# Redesigning a nanobody against a Caulobacter DUF6916 family protein

Target: MTKLLMREDFEPHIGKQFRFVGAEFSLPLDRIEGSGEQPPGYARPPFVLIFRGPKPGPVLPGGIYDVEVETGETFWIHVSPIQTMAADRQEYQSVMA

Starting nanobody, numbered sequentially rather than by an antibody scheme: DVQLVESGGGSVQAGGSLRLSCAASGKTFSIVEMGWFRQAPGKEREGVAAGNIDTGETYYADSVKGRFTVSLDNAENTVYLQMNSLKPEDTALYYCAARDPFRLYRDGRGSSLYWGQGTQVTVSS

Here is the predicted structure of the unmutated complex.
Amino acid sequence: MTKLLMREDFEPHIGKQFRFVGAEFSLPLDRIEGSGEQPPGYARPPFVLIFRGPKPGPVLPGGIYDVEVETGETFWIHVSPIQTMAADRQEYQSVMA
Amino acid sequence: DVQLVESGGGSVQAGGSLRLSCAASGKTFSIVEMGWFRQAPGKEREGVAAGNIDTGETYYADSVKGRFTVSLDNAENTVYLQMNSLKPEDTALYYCAARDPFRLYRDGRGSSLYWGQGTQVTVSS
Repeated sequence: MTKLLMREDFEPHIGKQFRFVGAEFSLPLDRIEGSGEQPPGYARPPFVLIFRGPKPGPVLPGGIYDVEVETGETFWIHVSPIQTMAADRQEYQSVMA
Repeated sequence: DVQLVESGGGSVQAGGSLRLSCAASGKTFSIVEMGWFRQAPGKEREGVAAGNIDTGETYYADSVKGRFTVSLDNAENTVYLQMNSLKPEDTALYYCAARDPFRLYRDGRGSSLYWGQGTQVTVSS
């Protein structure tokens, strides 16, 4: 049974490497986006994890992954590559709505 | 959806200044970044400057660092680009863009970016 993930589950891991199991990718969690406000009808305040990858380079395909933080914690998250406004990197988002 | 309206383009001599504005309207509450791209004739569109609303981080193309300043007015959902020390190579159509991370998930496929129609900047020698 997957518990509802909260922003605070990931905040200690900003800057840490996340290993994407089965995909041969390890990407740092760059930042977490979200206002902290909880709209009516939501179970939690929505937030977005942003991972940073190299550019140019291989791009992690969008999908659901088991991920392992370098400190041993594990999560099960959906990740998609995105176009960022920063030109020097590929970014990926995981939306927790 | 979100609509982006640019203004402030025009013609100036090299060394001059212009200030671009872009106002977002519609379902703007999920916008987390706003910024500017440009496209000169015969060239690919390139990022110019942008700001992240949540972190306050700003980004600049190397070619504009020190000359251009991006700023955000979150209360008005507006991004500005102050362009100083303009050069002829800055001549381009300047596009406003806004990122909504939830757009990609709501729409399935597509982009997290909304785009404006563009405003022309022409810098003559």

All structures here are computed, so every effect on binding is a prediction, not a measurement.

## Trial 1: E57Q and Y105A

Q: Is this variant a predicted improvement or regression over the current lead, the starting nanobody?

A: Neither; it performs on par, and the lead stays. Alanine gives up Y105's packing against target V95, while binder position 57 goes from grazing target R89 to grazing R31. Binder E33 also loses its salt bridge to target R31, so neither that bridge nor the tyrosine's contact seems essential.

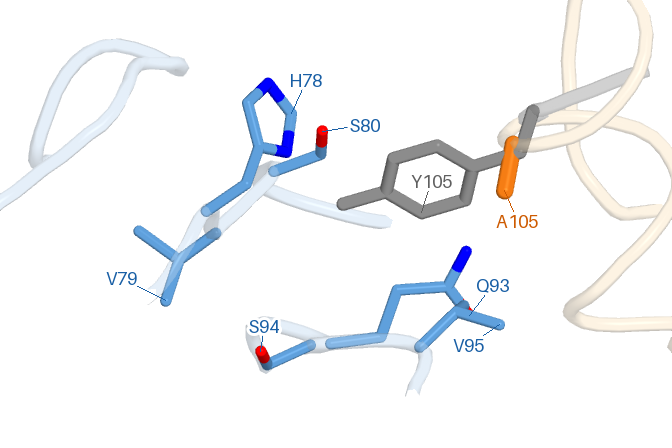
Y105A near target Q93 and V95, with the old side chain gray, the new one orange and target residues blue. The close-ups each come from a single predicted structure, whose polar contacts are dashed; only those that persist from model to model count as bonds in the text.

## Trial 2: A98P and Y105D

Q: Any predicted binding benefit from this pair?

A: None. It's a major liability, and no reliable pose emerges. Binder A98 only brushes target M85, and Y105's ring has already proved expendable. Proline may distort the base of CDR3, or aspartate may sit poorly beside the target's nonpolar V95.

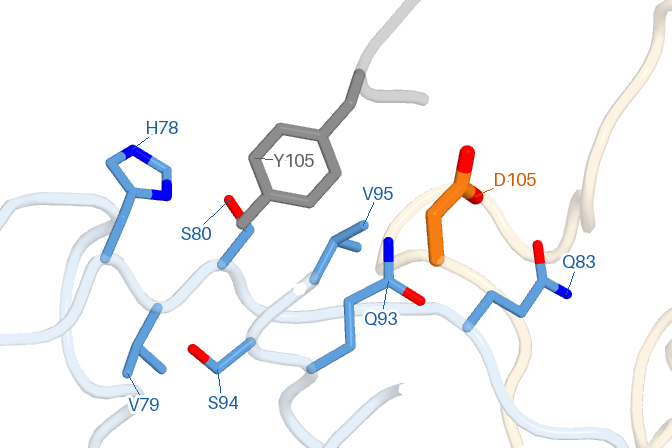
Y105D laid onto the earlier design's pose, near target Q93 and V95.

## Trial 3: T55I and P101V

Q: Do these mutations improve modelled binding, or are they a liability?

A: They're a liability, leaving the pose uncertain. In the lead, T55 grazes target R31, while P101 rests on target V48 and hydrogen-bonds to Q93 through its backbone. Valine could loosen that part of CDR3, but either mutation may be responsible.

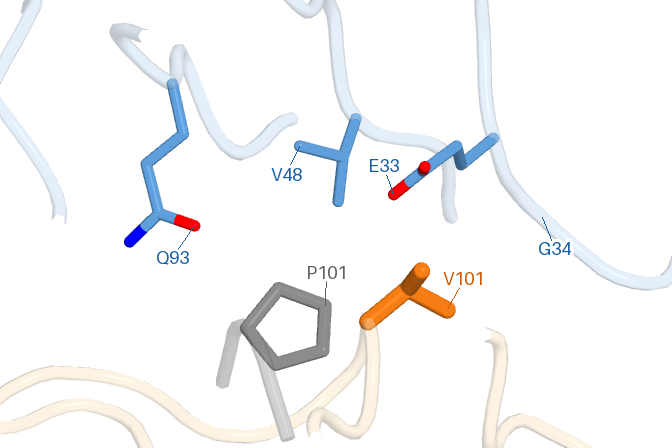
P101V with target E33, V48 and Q93.

## Trial 4: T55I and L113E

Q: Claim: this variant is predicted to beat the current lead. Agree or disagree?

A: Disagree; it binds worse in the model. Binder I55 now presses against target R31, and E113 trades leucine's packing on target Q83 for a hydrogen bond to its backbone. Binder S112 gains a hydrogen bond to target Q93 as P101 loses one. T55I recurs in losing variants, making it a suspect, though it is never isolated.

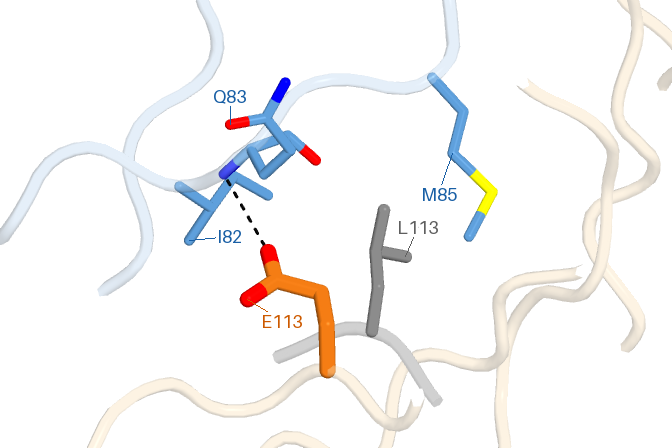
L113E beside target I82, Q83 and M85.

## Trial 5: P101K and L104G

Q: Is this a gain, a loss or neutral for predicted binding?

A: A loss, with no dependable pose. Lysine puts a charge where P101 meets the target's nonpolar V48, and glycine removes L104's light touch on target S80, I82 and Q93. Both add flexibility, which may leave CDR3 too loose.

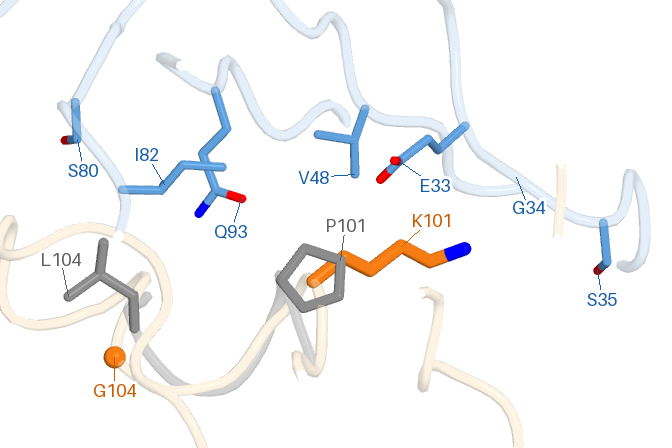
P101K and L104G near target V48, S80, I82 and Q93.

## Trial 6: F29V and S112I

Q: Does this pair raise predicted binding?

A: It does, and becomes the current lead. Binder position 29 holds no lasting target contact before or after, and position 112 loses its faint touch on target I82. The effect looks indirect: binder E57 gains a salt bridge to target R89, Y59 reaches target M85, and R99 shifts from target I82 to T84.

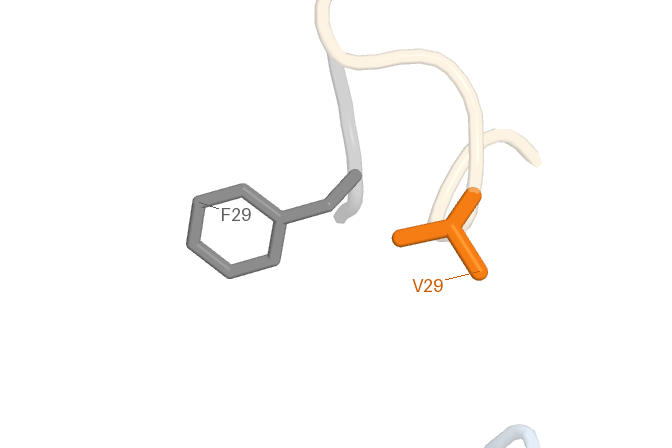
F29V, with no target residue close enough to draw.

## Trial 7: M34V and F102W

Q: Is this a predicted improvement or regression?

A: A large regression, without a trustworthy pose. Binder F102 nestles against target P46, F47, V48 and V95, a hydrophobic patch where tryptophan may be too bulky. M34 only skims target M85, but it typically points into a nanobody's core, so valine could disturb the fold.

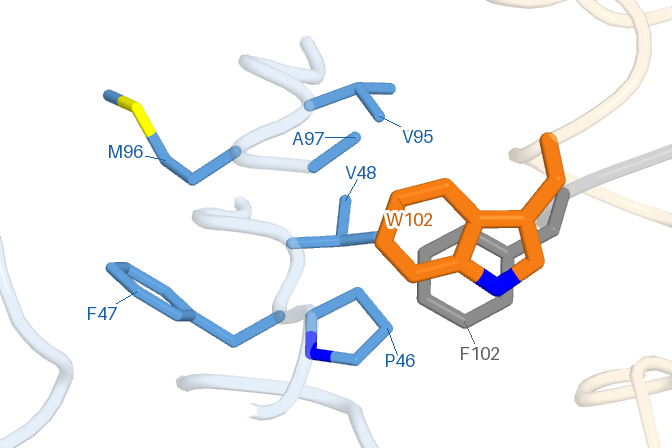
F102W among target P46, F47, V48 and V95.

## Trial 8: R109P, G110N and L113N

Q: Any binding benefit from these mutations?

A: Yes, a predicted benefit, and the lead takes all three. Binder P109 brushes target Q83, which arginine does not; position 110 stays out of contact, and N113 drops leucine's slight touch on target M85. Binder I112 now packs against M85, perhaps because CDR3 settles into a better shape.

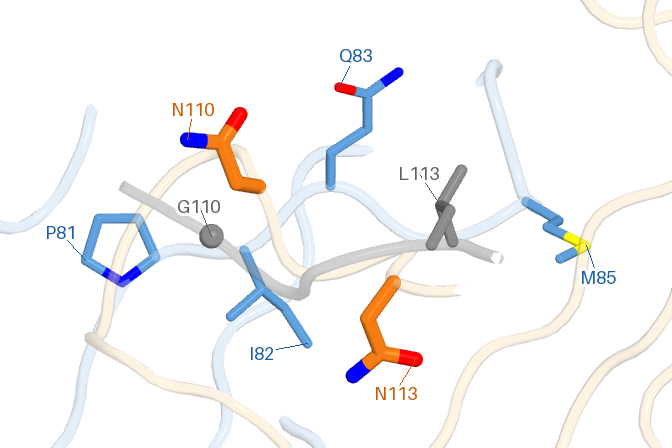
G110N and L113N near target I82, Q83 and M85.

## Trial 9: E33S, E57D and Y59L

Q: Does this set improve modelled binding, or is it a liability?

A: It's a severe liability, and the pose becomes unreliable. In the lead, binder E33 pairs with target R31 and both packs against M85 and hydrogen-bonds to its backbone. Binder E57 pairs with target R89, and Y59 covers target M85 and A86. Each replacement is shorter and may fail to reach.

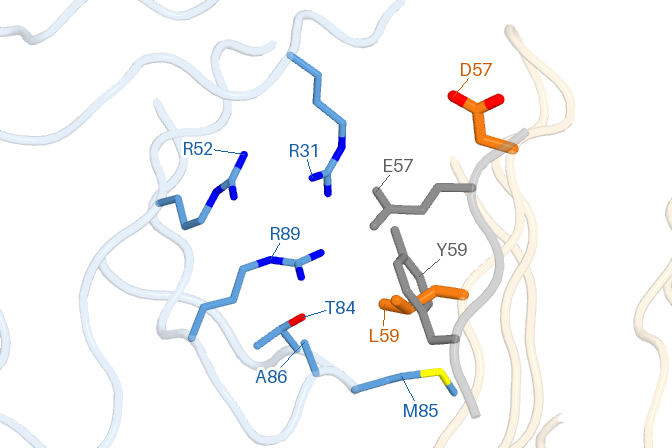
Y59L and E57D near target R52, M85, A86 and R89.

## Trial 10: R99Q and P109T

Q: Claim: this variant is a better predicted binder. Agree or disagree?

A: Disagree; it fares far worse and has no well-defined pose. Binder R99 forms a salt bridge with target E33 and lies against T84, and neutral glutamine cannot keep that charge pairing. P109 only grazes target Q83, so the arginine seems the likelier loss.

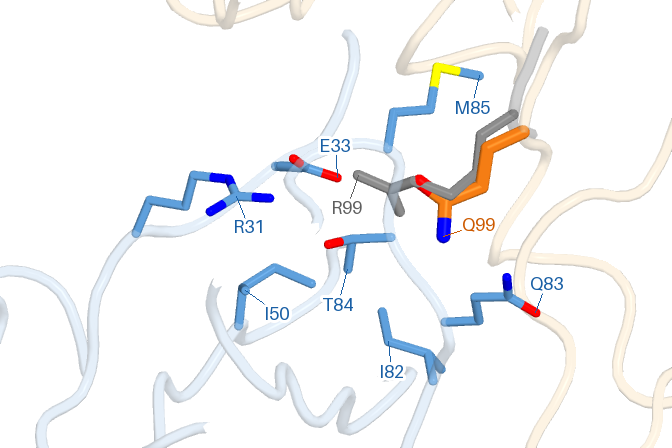
R99Q near target R31, E33 and T84.

## Trial 11: G108Y and I112Y

Q: Gain, loss or neutral for computed binding?

A: A large loss. Binder position 108 stays off the target, while Y112 keeps isoleucine's contact with target M85 but not Q83. Binder E33 loses its packing and hydrogen bond with M85, suggesting that the added bulk upsets the fit there.

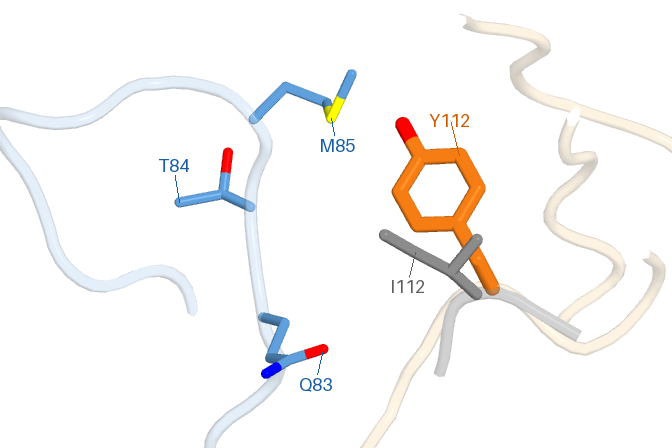
I112Y beside target Q83, T84 and M85.

## Trial 12: S111N and I112G

Q: Do these mutations raise predicted binding?

A: They don't; they lower it sharply. Binder S111 packs against target I82 and hydrogen-bonds to the Q83 backbone, whereas asparagine only skims them. Glycine gives up I112's hold on target Q83 and M85, and binder E33 again loses its bond to M85. This target loop seems to need a close fit.

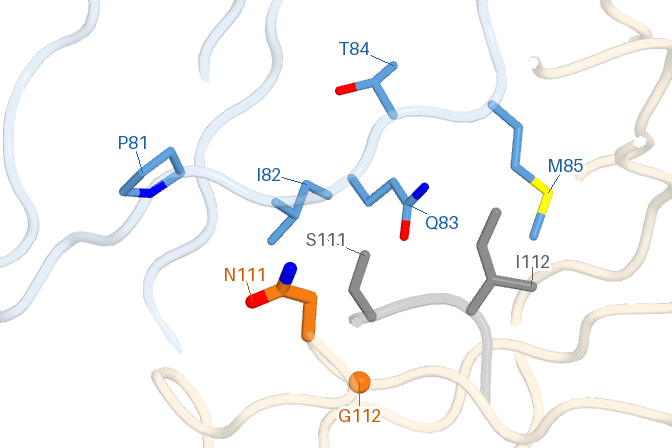
S111N and I112G along target I82, Q83 and M85.

## Trial 13: D54R, Y59A and F102L

Q: Is this a predicted improvement or regression?

A: A steep regression, with no convincing pose. Arginine reverses the charge of binder D54, which hydrogen-bonds to the backbone of target G34. The other mutations strip aromatic rings from target M85 and A86 and from the V48 patch, plausibly costing too much packing at once.

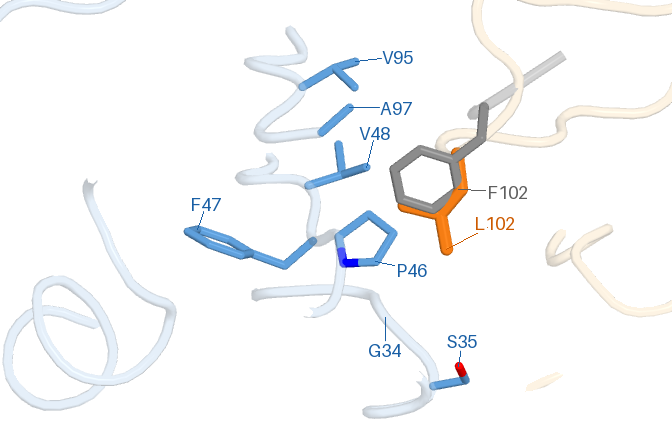
F102L facing target P46, F47, V48 and V95.

## Trial 14: S30D, D54V and L104Y

Q: Any binding benefit from this combination?

A: Yes, a predicted benefit, and all three carry forward. Binder D30 and Y104 make new, faint contacts with target S35 and Q93, respectively. V54 gives up the hydrogen bond to target G34 and brushes I32 and E33, while binder F102 extends onto G34. Removing a negative charge near target E33 may help.

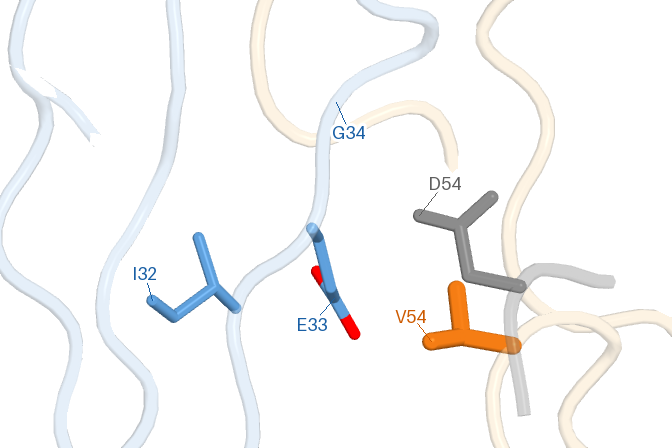
D54V beside target I32, E33 and G34.

## Trial 15: V29I, Y104F and P109I

Q: Do these improve modelled binding, or are they a liability?

A: Neither; they're neutral, and the lead is unchanged. Binder I29 packs against target S35 and E37, which valine only grazes. F104 loses tyrosine's touch on target Q93, and position 109 goes from brushing target I82 to a backbone hydrogen bond with Q83. The added contacts bring no net gain.

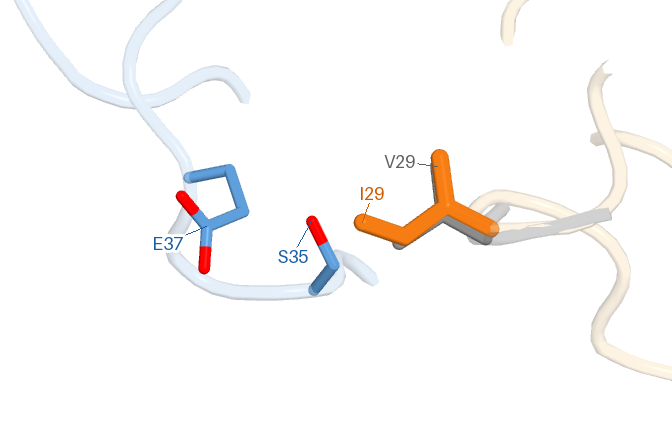
V29I against target S35 and E37.

## Trial 16: N52D, P101A and Y105H

Q: Claim: this variant is predicted to bind better. Agree or disagree?

A: Disagree; it's about equal and is not kept. Binder N52 skims target R31 and E33; aspartate forms a salt bridge with the first but faces the second's like charge, and these effects may cancel. A101 leaves target V48 for E33, and position 105 stays out of contact. Proline at 101 appears replaceable here.

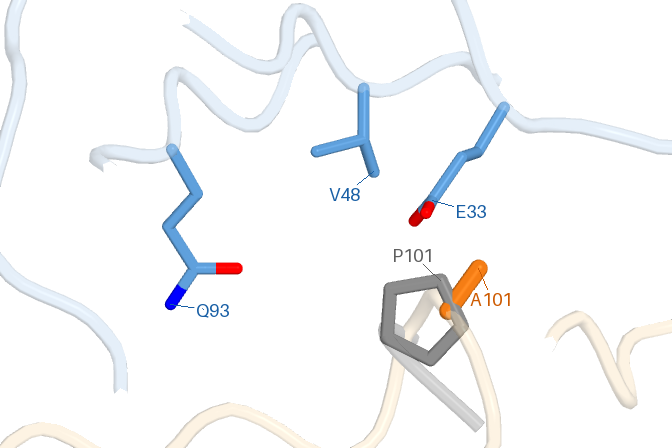
P101A near target E33, V48 and Q93.

## Trial 17: V32A and T58K

Q: Gain, loss or neutral for predicted binding?

A: A gain, making this the current lead. Binder A32 packs against target E33 as valine does, and position 58 has no lasting contact either way. Binder D30 gains a hydrogen bond to the backbone of target S35, and N52 settles against target R31. The smaller alanine may allow a closer approach, though lysine could also contribute.

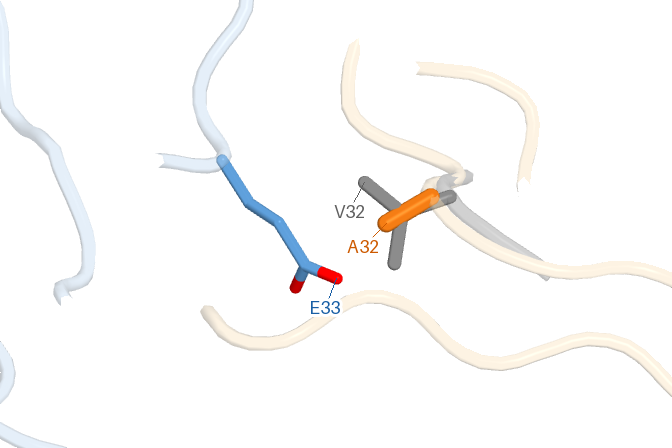
V32A against target E33.

## Trial 18: Y59W, R99L and F102V

Q: Does this set raise predicted binding?

A: It doesn't; it lowers it greatly, and the pose shifts. Binder W59 keeps tyrosine's contact with target A86 and A87 but loses D88. L99 lies along target Q83 to M85 but cannot form arginine's salt bridge with target E33. V102 leaves the hydrophobic patch that phenylalanine covers, and new CDR3 contacts around target P81 to Q83 evidently fail to compensate.

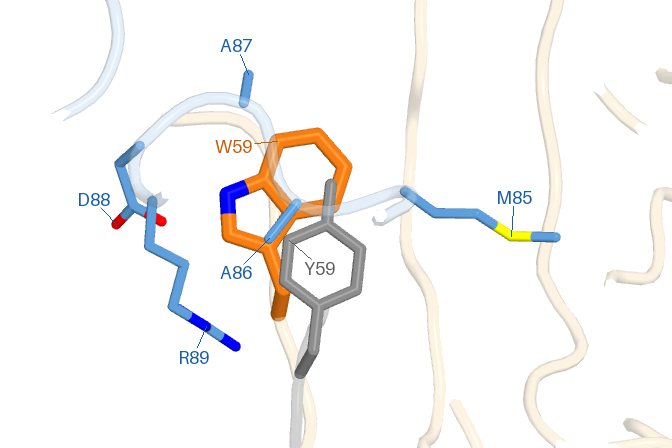
Y59W along target A86, A87 and D88.

## What this target wants from a binder

The best design comes from trial 17 and is predicted to bind far better than the start, with a confidently modelled interface. It carries F29V, S30D, V32A, D54V, T58K, L104Y, R109P, G110N, S112I and L113N.

Final sequence: DVQLVESGGGSVQAGGSLRLSCAASGKTVDIAEMGWFRQAPGKEREGVAAGNIVTGEKYYADSVKGRFTVSLDNAENTVYLQMNSLKPEDTALYYCAARDPFRYYRDGPNSINYWGQGTQVTVSS

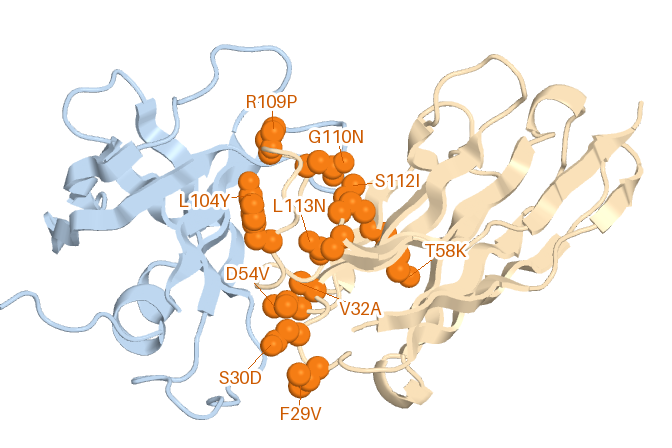
The final complex, with the target pale blue, the binder pale orange and side chains that differ from the start as orange spheres.

The predictions favor phenylalanine at binder position 102 for the patch around target V48 and V95, arginine at 99 to pair with target E33, and tyrosine at 59 along target A86 to D88. Every variant changing one of these fares far worse, though always alongside other mutations.

Target M85 is best enclosed by binder E33, F37, A50 and I112, with the glutamate bonding to its backbone. Next door, a small serine at binder 111 suits the backbone of target Q83. At the edges, the models favor binder D30 for hydrogen bonds to target S35, small nonpolar residues at 32 and 54 beside target E33, and E57 for salt bridges to target R52 and R89, although glutamine is tolerated there early on.

The predictions argue against resizing binder F102, removing the charge of R99, or putting tyrosine or glycine at 112. Positions 29, 104 and 105 are more forgiving, but extra contacts alone do not promise better predicted binding.